# Mutating a nanobody against a Herbaspirillum carrier domain

The surface covered by this nanobody lay across a helix of its target and the neighboring loops. The target was a carrier domain-containing protein from an unclassified Herbaspirillum, possibly one domain of a longer chain. The helix offered mostly leucines and other nonpolar side chains, followed by glutamates, while the loops mixed phenylalanines with polar and charged residues. All structures and binding effects described here were computed, not measured in a laboratory.

Target sequence: MAAAQSEIAQLILDSLREFFDEKKLPVPATLGLDSTFLQGDLPMDSLDLAVFLLILEEKTGRDPFRDGFRSFNTVADLVAIYAEQ

Starting nanobody: QVQLVETGGGLVQAGGSLRLSCVASGGIDSVELYGWFRQAPGKERDFVAGIEADESNTYYQDSVKGRFTISRDNAKNTVYLQMNSLKPEDTAVYYCKALLFPDENEPNFASVWGRGTLVTVSS

Here is the predicted structure of the unmutated complex.
């Protein structure tokens, strides 16, 4: 659903900005759906990303990783994972 | 395969204390983060506390700060939740969770959950 994905995308992007601000990291000026994790645009190591996923679970009440390994490269990929229900 | 087993739940009076244990076994080297969550009847599962596998940082829900402490004993592969000054609203099933990250080249995560342990706080 376009509206549900839009709301999830906004939540994830806002949560990323909040996460970077709290950690005193620069928010990339080009932060968006095509931003990449780990070996990409976002200043996060694997532990930072793990903590970020904990934050998303707290905010959404959902754990999409409980049924096995899931991979993602971009913010859009992560949005799609959380949009699945 | 990582497995988590919680123990230590029970009935306690308000103001009392309990310590929960979560024993981790299997391929635990891939665990980045352990957490405690809880689910009260008719409510969604809520985050309670988290600890990085190397114990560098801990995280707490605002409602439990100052009352609950998460810790880890590496020698026993056990994560603890010390719960002090318990209130009736702390009544819930408490779940241990591990977040696994085996490869640094691409984000690739999985969660493992325990079966849970019931904590009941009476007035």
């Amino acid at each position: 659903m376009a509206a549900a994905q839009s709301e999830i995308a906004q939540l994830i992007l806002d949560s990323l900005r909040e996460f970077f601000d709290e950690k005193k990291l620069p928010v990339p000026a080009t932060l968006g759906l095509d931003s990449t994790f780990l070996q990409g645009d976002l200043p996060m190591d694997s532990l930072d990303l793990a903590v970020f996923l904990l934050i998303l679970e707290e905010k959404t009440g959902r754990d999409p990783f409980r049924d096995g390994f899931r991979s993602f490269n971009t913010v859009a990929d992560l949005v799609a994972i959380y949009a699945e229900q | 395969q990582v497995q988590l087993v919680e123990t230590g739940g029970g009935l306690v009076q308000a103001g009392g204390s309990l310590r929960l244990s979560c024993v981790a076994s299997g391929g635990i080297d891939s665990v980045e983060l352990y957490g405690w969550f809880r689910q009260a009847p008719g409510k969604e599962r809520d985050f309670v506390a988290g600890i990085e596998a190397d114990e560098s940082n801990t995280y707490y829900q605002d409602s439990v700060k100052g009352r609950f402490t998460i810790s880890r004993d590496n020698a026993k592969n056990t994560v603890y939740l010390q719960m002090n000054s318990l209130k009736p609203e702390d009544t819930a099933v408490y779940y241990c969770k591990a977040l696994l990250f085996p490869d640094e080249n691409e984000p690739n995560f999985a969660s493992v959950w325990g079966r849970g342990t019931l904590v009941t706080v009476s007035s």

Residues are numbered sequentially along each chain, without an antibody numbering scheme. Each design was made from the best design so far and compared with it.

## F109E

The F109E mutant looked like a large step backward in predicted binding. The binder's Phe109, in CDR3, had rested among target residues Leu49, Ala50, Leu53, Phe65 and Phe72, with a backbone hydrogen bond to Arg70. The mutant could not be placed reliably, so its contacts were unknown. Burying a carboxylate among such oily groups would probably be costly. The starting design stayed.

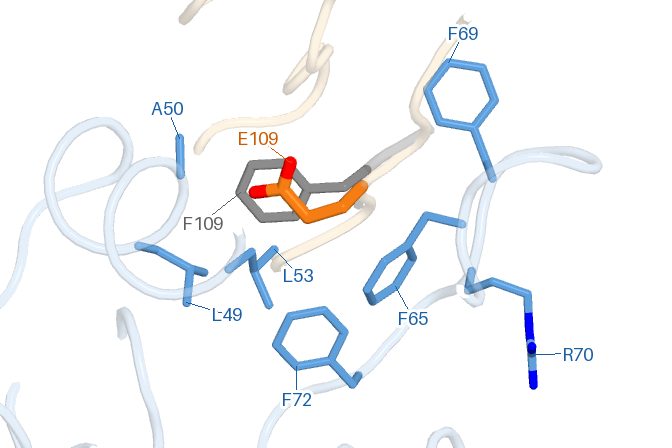
F109E beside target residues including Leu53, Phe65 and Phe72, with the old side chain gray, the new one orange and the target's residues blue. Here and below, any dashes link polar atoms that lie close in one sampled model; the discussion ignores those that don't recur across predictions.

## E52L

When E52L was modeled, the complex was stabilized. In the binder's CDR2, Glu52 had lain against the target's Leu47, whereas the new leucine met the target's Val51. The binder's framework residue Phe37 lost touch with the target's Leu54. Trading a charge for a hydrocarbon plausibly suited this nonpolar stretch of helix, and the mutant became the best design so far.

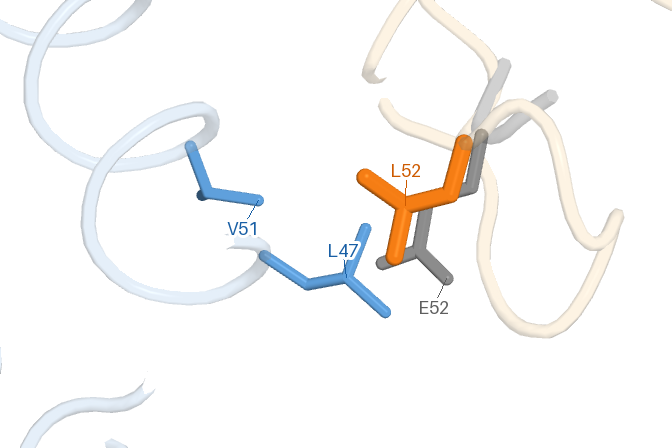
E52L with the target's Leu47 and Val51.

## E32R

E32R left predicted binding essentially unaltered. The binder's Glu32, in CDR1, had hydrogen-bonded to the target's Ser46 and touched Leu47. Arginine kept only the Leu47 contact, and the binder's Leu52 now reached that residue too. Either the hydrogen bond was worth little or the added packing offset its loss. The mutation was not kept.

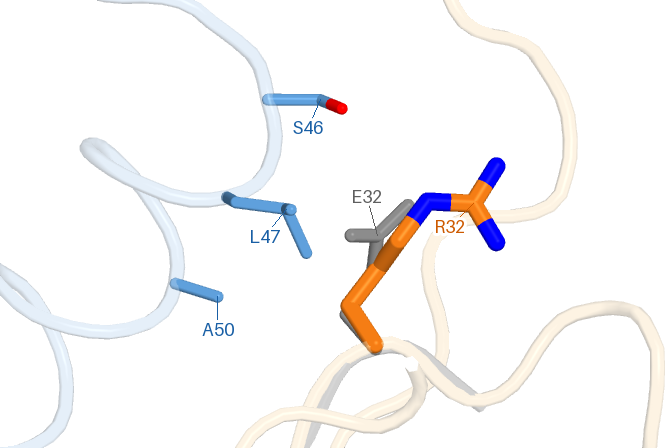
E32R with the target's Ser46, Leu47 and Ala50.

## P102F+S111T

The P102F+S111T mutant looked like a wash in the predictions. In the binder's CDR3, Phe102 met the target's Phe69 just as proline had. Thr111 preserved serine's hydrogen bonds to the target's Asp63 and Phe65 backbone, adding one to the Arg66 backbone. The binder's Glu106 gained a bond to the target's Ser71, while the binder's Pro107 lost its side-chain contact with the target's Phe72. The extra bonds brought no net benefit, and neither mutation was kept.

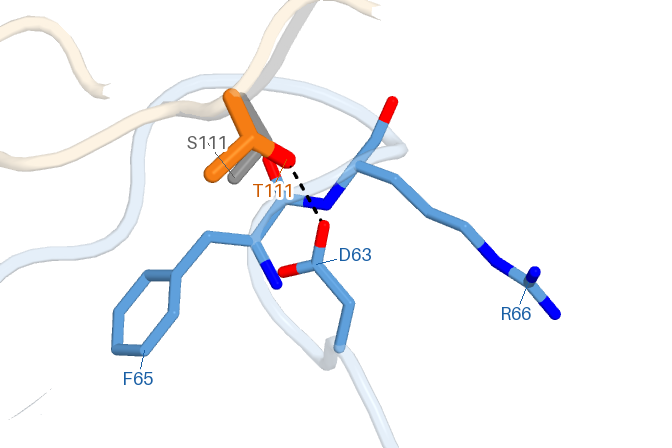
S111T with the target's Asp63, Phe65 and Arg66.

## L52M+L100I

Modeling L52M+L100I destabilized the complex sharply. The binder's Met52 touched both Leu47 and Val51 of the target, and Ile100, in CDR3, retained leucine's contact with the target's Phe69. These contacts did not explain the drop. Methionine's flexibility or isoleucine's branching near the backbone might have mattered, but neither mutation was tested alone. Both leucines stayed.

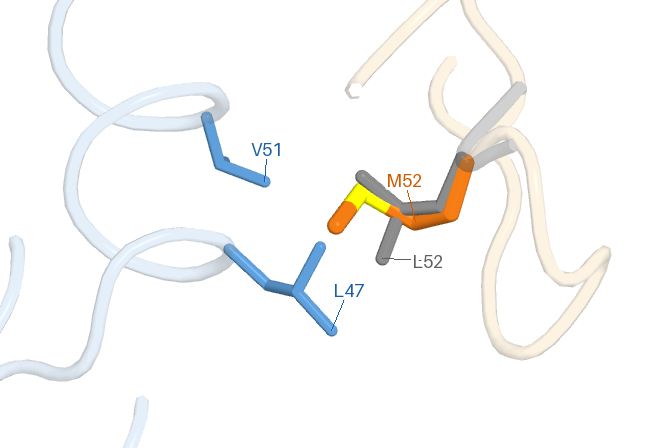
L52M with the target's Leu47 and Val51.

## I28T+P102A

I28T+P102A produced tighter predicted binding. The binder's position 28, in CDR1, had no lasting target contact as either residue, and Ala102 touched the target's Phe69 as proline had. The contacts therefore offered no explanation. A more polar CDR1 or a less constrained CDR3 backbone might have helped, though credit belonged only to the pair. This became the best design so far.

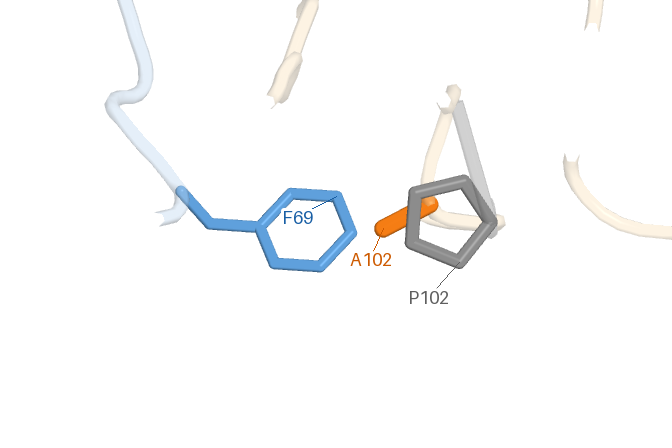
P102A with the target's Phe69.

## E32R+F101L

The E32R+F101L mutant looked like an improvement in the model. The binder's Arg32 again gave up glutamate's hydrogen bonding to the target while touching Leu47. In CDR3, Phe101 had leaned on the target's Leu38 and Ser46, but leucine only grazed Ser46 and Phe69. New hydrogen bonds joined the binder's Glu104 to the target's Ser46 and the binder's Asn108 to the target's Ser71.

The smaller side chain may have let the loop settle differently. E32R alone had been neutral, but in an earlier background, so F101L could not be credited by itself. Both mutations were carried forward.

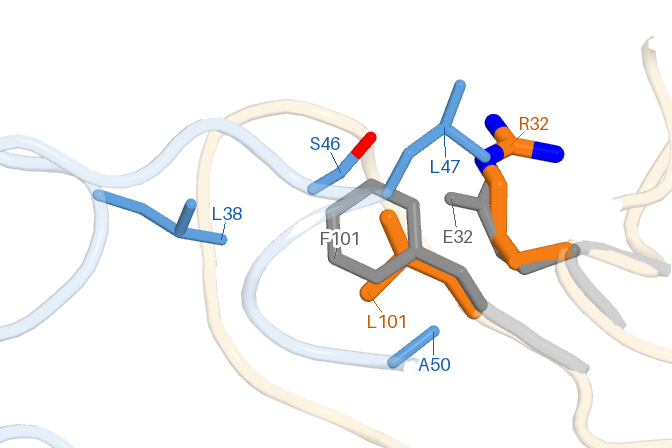
E32R and F101L with the target's Leu38, Ser46, Leu47 and Ala50.

## L101V+S111T

With L101V+S111T, the modeled complex was destabilized. The binder's Val101 merely brushed the target's Phe69, while Thr111 kept serine's bonds and added others to the target's backbone. Elsewhere, the binder's Leu52, Pro107 and Asn108 lost interactions with the target's Leu47, Leu49 and Ser71, respectively. These scattered losses suggested a subtle shift in fit, which could have come from either mutation. The pair was dropped.

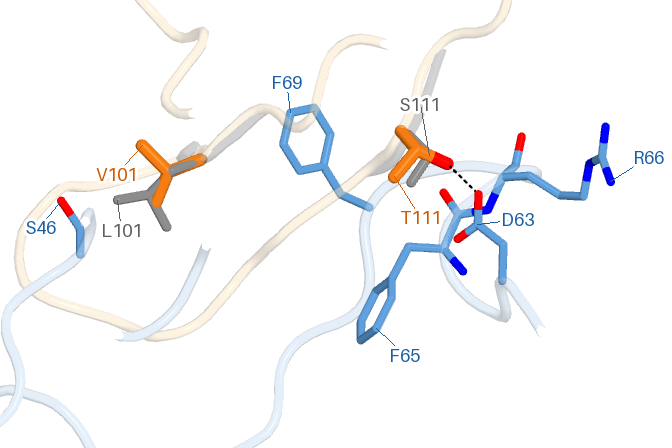
L101V and S111T with the target's Ser46, Asp63, Phe65, Arg66 and Phe69.

## F109D

F109D produced much weaker predicted binding. The binder's Asp109 kept the backbone bond to the target's Arg70 and still touched Leu53, Phe65 and Phe72, but no longer reached Leu49 or Ala50. As with glutamate, the likely cost was losing a space-filling ring and putting a charge in a nonpolar pocket. Phe109 stayed.

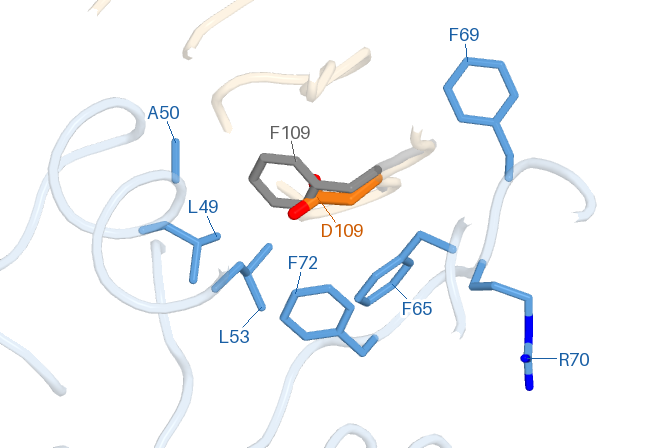
F109D with target residues including Leu49, Ala50, Leu53, Phe65 and Phe72.

## R32I+Y59F

In the predictions, the R32I+Y59F mutant looked about even with the best design so far. The binder's Ile32 spread over the target's Ser46, Leu47 and Ala50, where arginine had met only Leu47. In CDR2, Phe59 kept tyrosine's contact with the target's Val51. However, the binder's Leu33, Leu52 and Leu99 each lost some contact with the helix, so packing seemed redistributed more than improved. Neither mutation was kept.

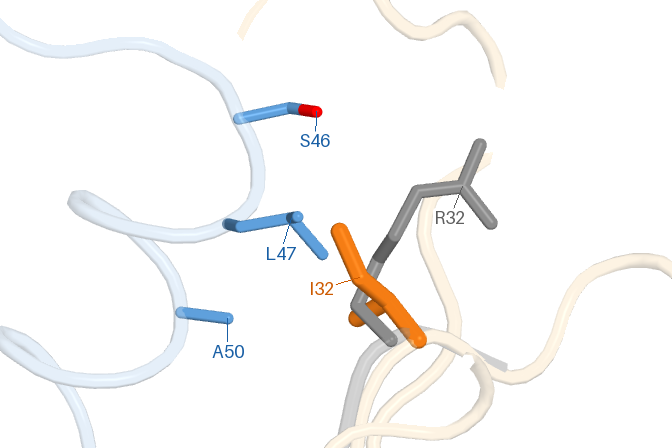
R32I with the target's Ser46, Leu47 and Ala50.

## F109S+S111D

When F109S+S111D was modeled, the complex became less stable. Of the pocket's nonpolar residues, the binder's Ser109 touched only the target's Phe65. The binder's Asp111 lost serine's bond to the target's Asp63 and brought negative charge close to both Asp63 and Glu57. The salt bridge from the binder's Lys97 to the target's Asp63 also disappeared. An emptied pocket and charge repulsion were both plausible causes, and the pair was dropped.

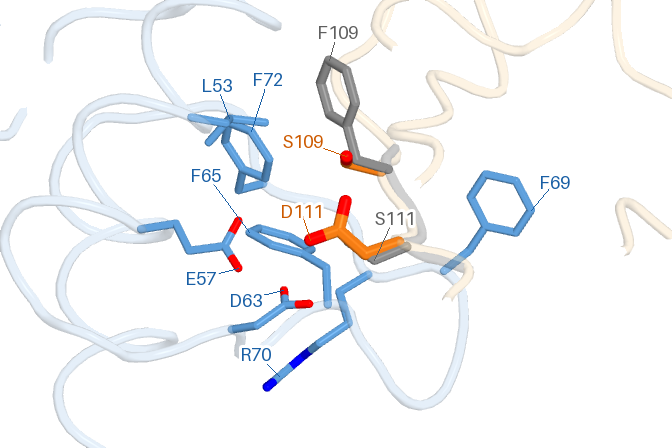
F109S and S111D with target residues including Leu53, Glu57, Asp63, Phe65 and Phe72.

## Y59R+P107T

Y59R+P107T produced little change in predicted binding. The binder's Arg59 exchanged tyrosine's contact with the target's Val51 for contact with Ile55 and a salt bridge to Glu58. In CDR3, Thr107 kept proline's backbone bond to the target's Phe72 and its contacts with Leu38 and Phe72, but lost the target's Phe37 and Leu49. The salt bridge may have balanced the lost packing, or both may have mattered little. Neither mutation was kept.

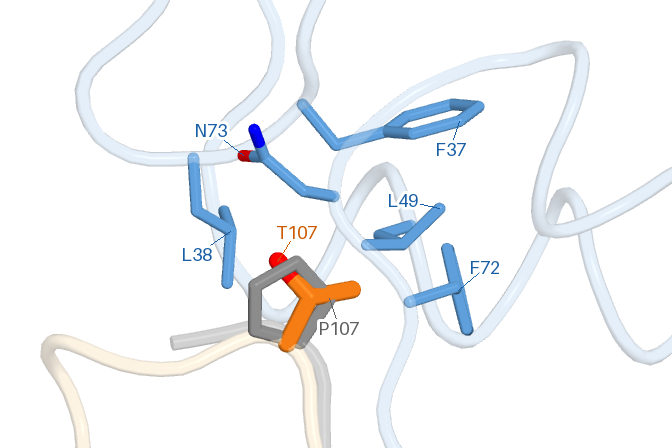
P107T with the target's Phe37, Leu38, Leu49, Phe72 and Asn73.

## L101F+N105D

The L101F+N105D mutant looked like neither a gain nor a loss in the model. The binder's restored Phe101 regained the target's Leu38 and Ser46, while the hydrogen bonds from the binder's Glu104 and Asn108 vanished. Position 105, in CDR3, only skimmed the target's Gln39 before and after. Ring contacts and hydrogen bonds may have been alternatives of similar worth, another reason not to credit the earlier gain to Leu101 alone. The pair was not kept.

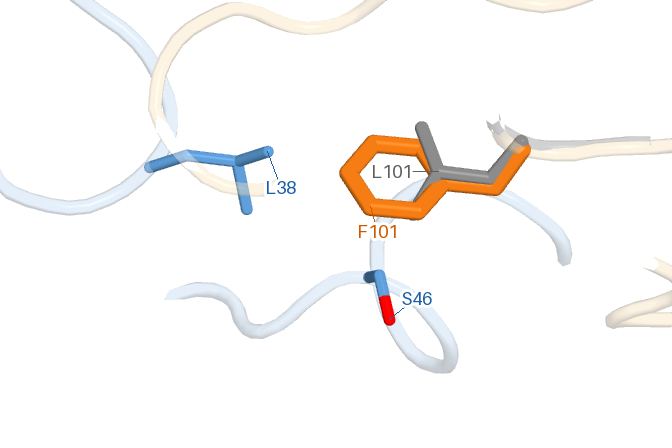
L101F with the target's Leu38 and Ser46.

## A110D+S111Y

A110D+S111Y severely destabilized the modeled complex. The binder's Ala110, in CDR3, had fitted against the target's Gly68 and Phe69, next to Ser111 and its bond to the target's Asp63. No dependable arrangement emerged for the mutant. A charge and a bulky ring probably crowded this closely fitted segment, though their effects could not be separated. Both were dropped.

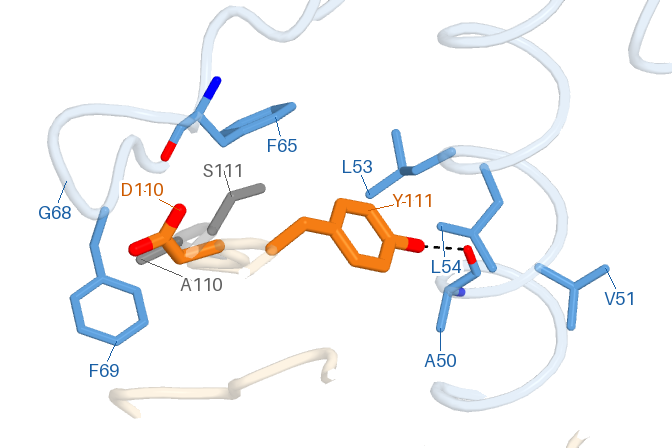
A110D and S111Y with target residues including Leu53, Phe65, Gly68 and Phe69.

## L33W+P107R

L33W+P107R produced weaker predicted binding. In the binder's CDR1, Trp33 kept leucine's contacts with the target's Ala50 and Leu54 and bonded to the Ala50 backbone, but lost Val51. The binder's Arg107 hydrogen-bonded to the target's Asn73 and Phe72 backbone, yet lost proline's packing against Phe72. The new bonds perhaps failed to repay a poorer fit or the loss of proline's rigidity. Neither mutation was kept.

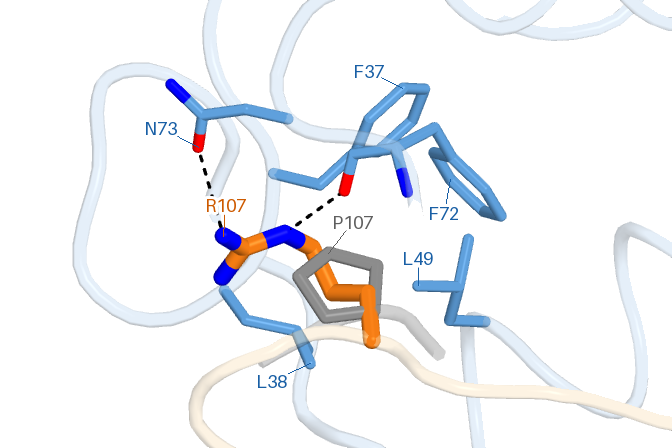
P107R with the target's Phe37, Leu38, Leu49, Phe72 and Asn73.

## S111Q

The S111Q mutant looked like a major setback in predicted binding. The binder's Gln111 kept the bond to the target's Asp63 and added one to Glu57. However, the binder's Lys97 lost its salt bridge to the target's Asp63, Asn108 its bond to the target's Ser71, and Phe109 its contact with the target's Ala50. The longer side chain apparently disturbed its neighbors at a cost its new bond could not cover. Ser111 stayed.

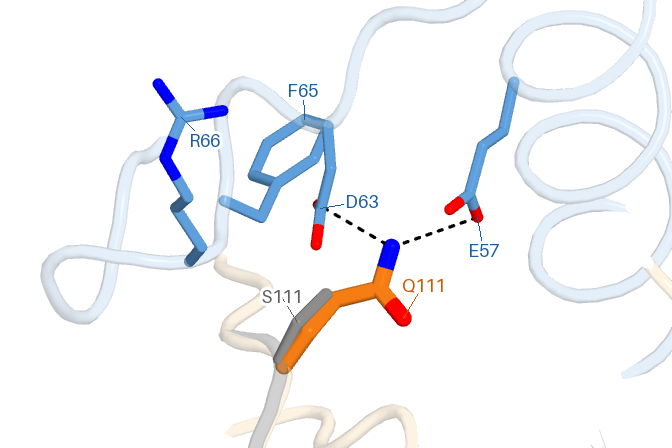
S111Q with the target's Glu57, Asp63, Phe65 and Arg66.

## What this target wants from a binder

The best design overall carried I28T+E32R+E52L+F101L+P102A. It was predicted to bind far better than the starting nanobody, with a confidently modeled interface.

Final nanobody: QVQLVETGGGLVQAGGSLRLSCVASGGTDSVRLYGWFRQAPGKERDFVAGILADESNTYYQDSVKGRFTISRDNAKNTVYLQMNSLKPEDTAVYYCKALLLADENEPNFASVWGRGTLVTVSS

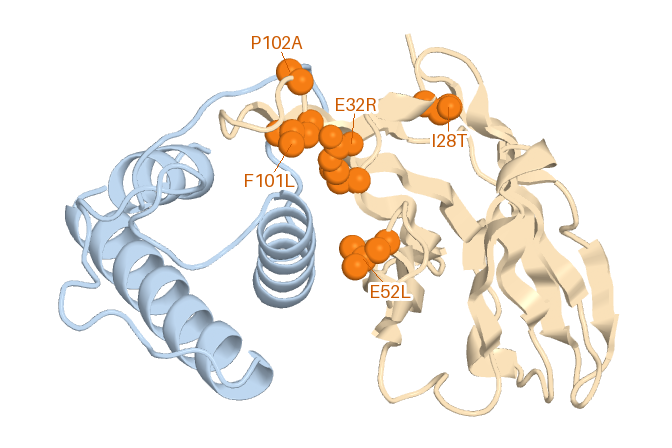
The whole final complex, with the target pale blue, the binder pale orange and the side chains that differ from the start as orange spheres.

The predictions favored keeping the CDR3 anchor intact. That meant a large nonpolar side chain at binder position 109, where phenylalanine filled the pocket formed by the target's Leu49, Ala50, Leu53, Phe65 and Phe72. Beside it, the favored design kept a small Ala110 and a short, hydroxyl-bearing Ser111, which left the binder's Lys97 free to pair with the target's Glu57 and Asp63.

Along the target's helix, leucine was favored over glutamate at binder position 52. The binder's Leu33, Phe47 and Leu99 also covered that helix, while its Leu100 and Pro107 met the target's loops, although none of these was tested alone. Binder positions 32, 59, 101 and 102 appeared more accommodating, mostly on the evidence of paired mutations.

The predictions argued against acidic residues at binder position 109 and against long, bulky or negatively charged ones at 111. They also gave no reason to chase extra hydrogen bonds at the expense of existing packing and salt bridges.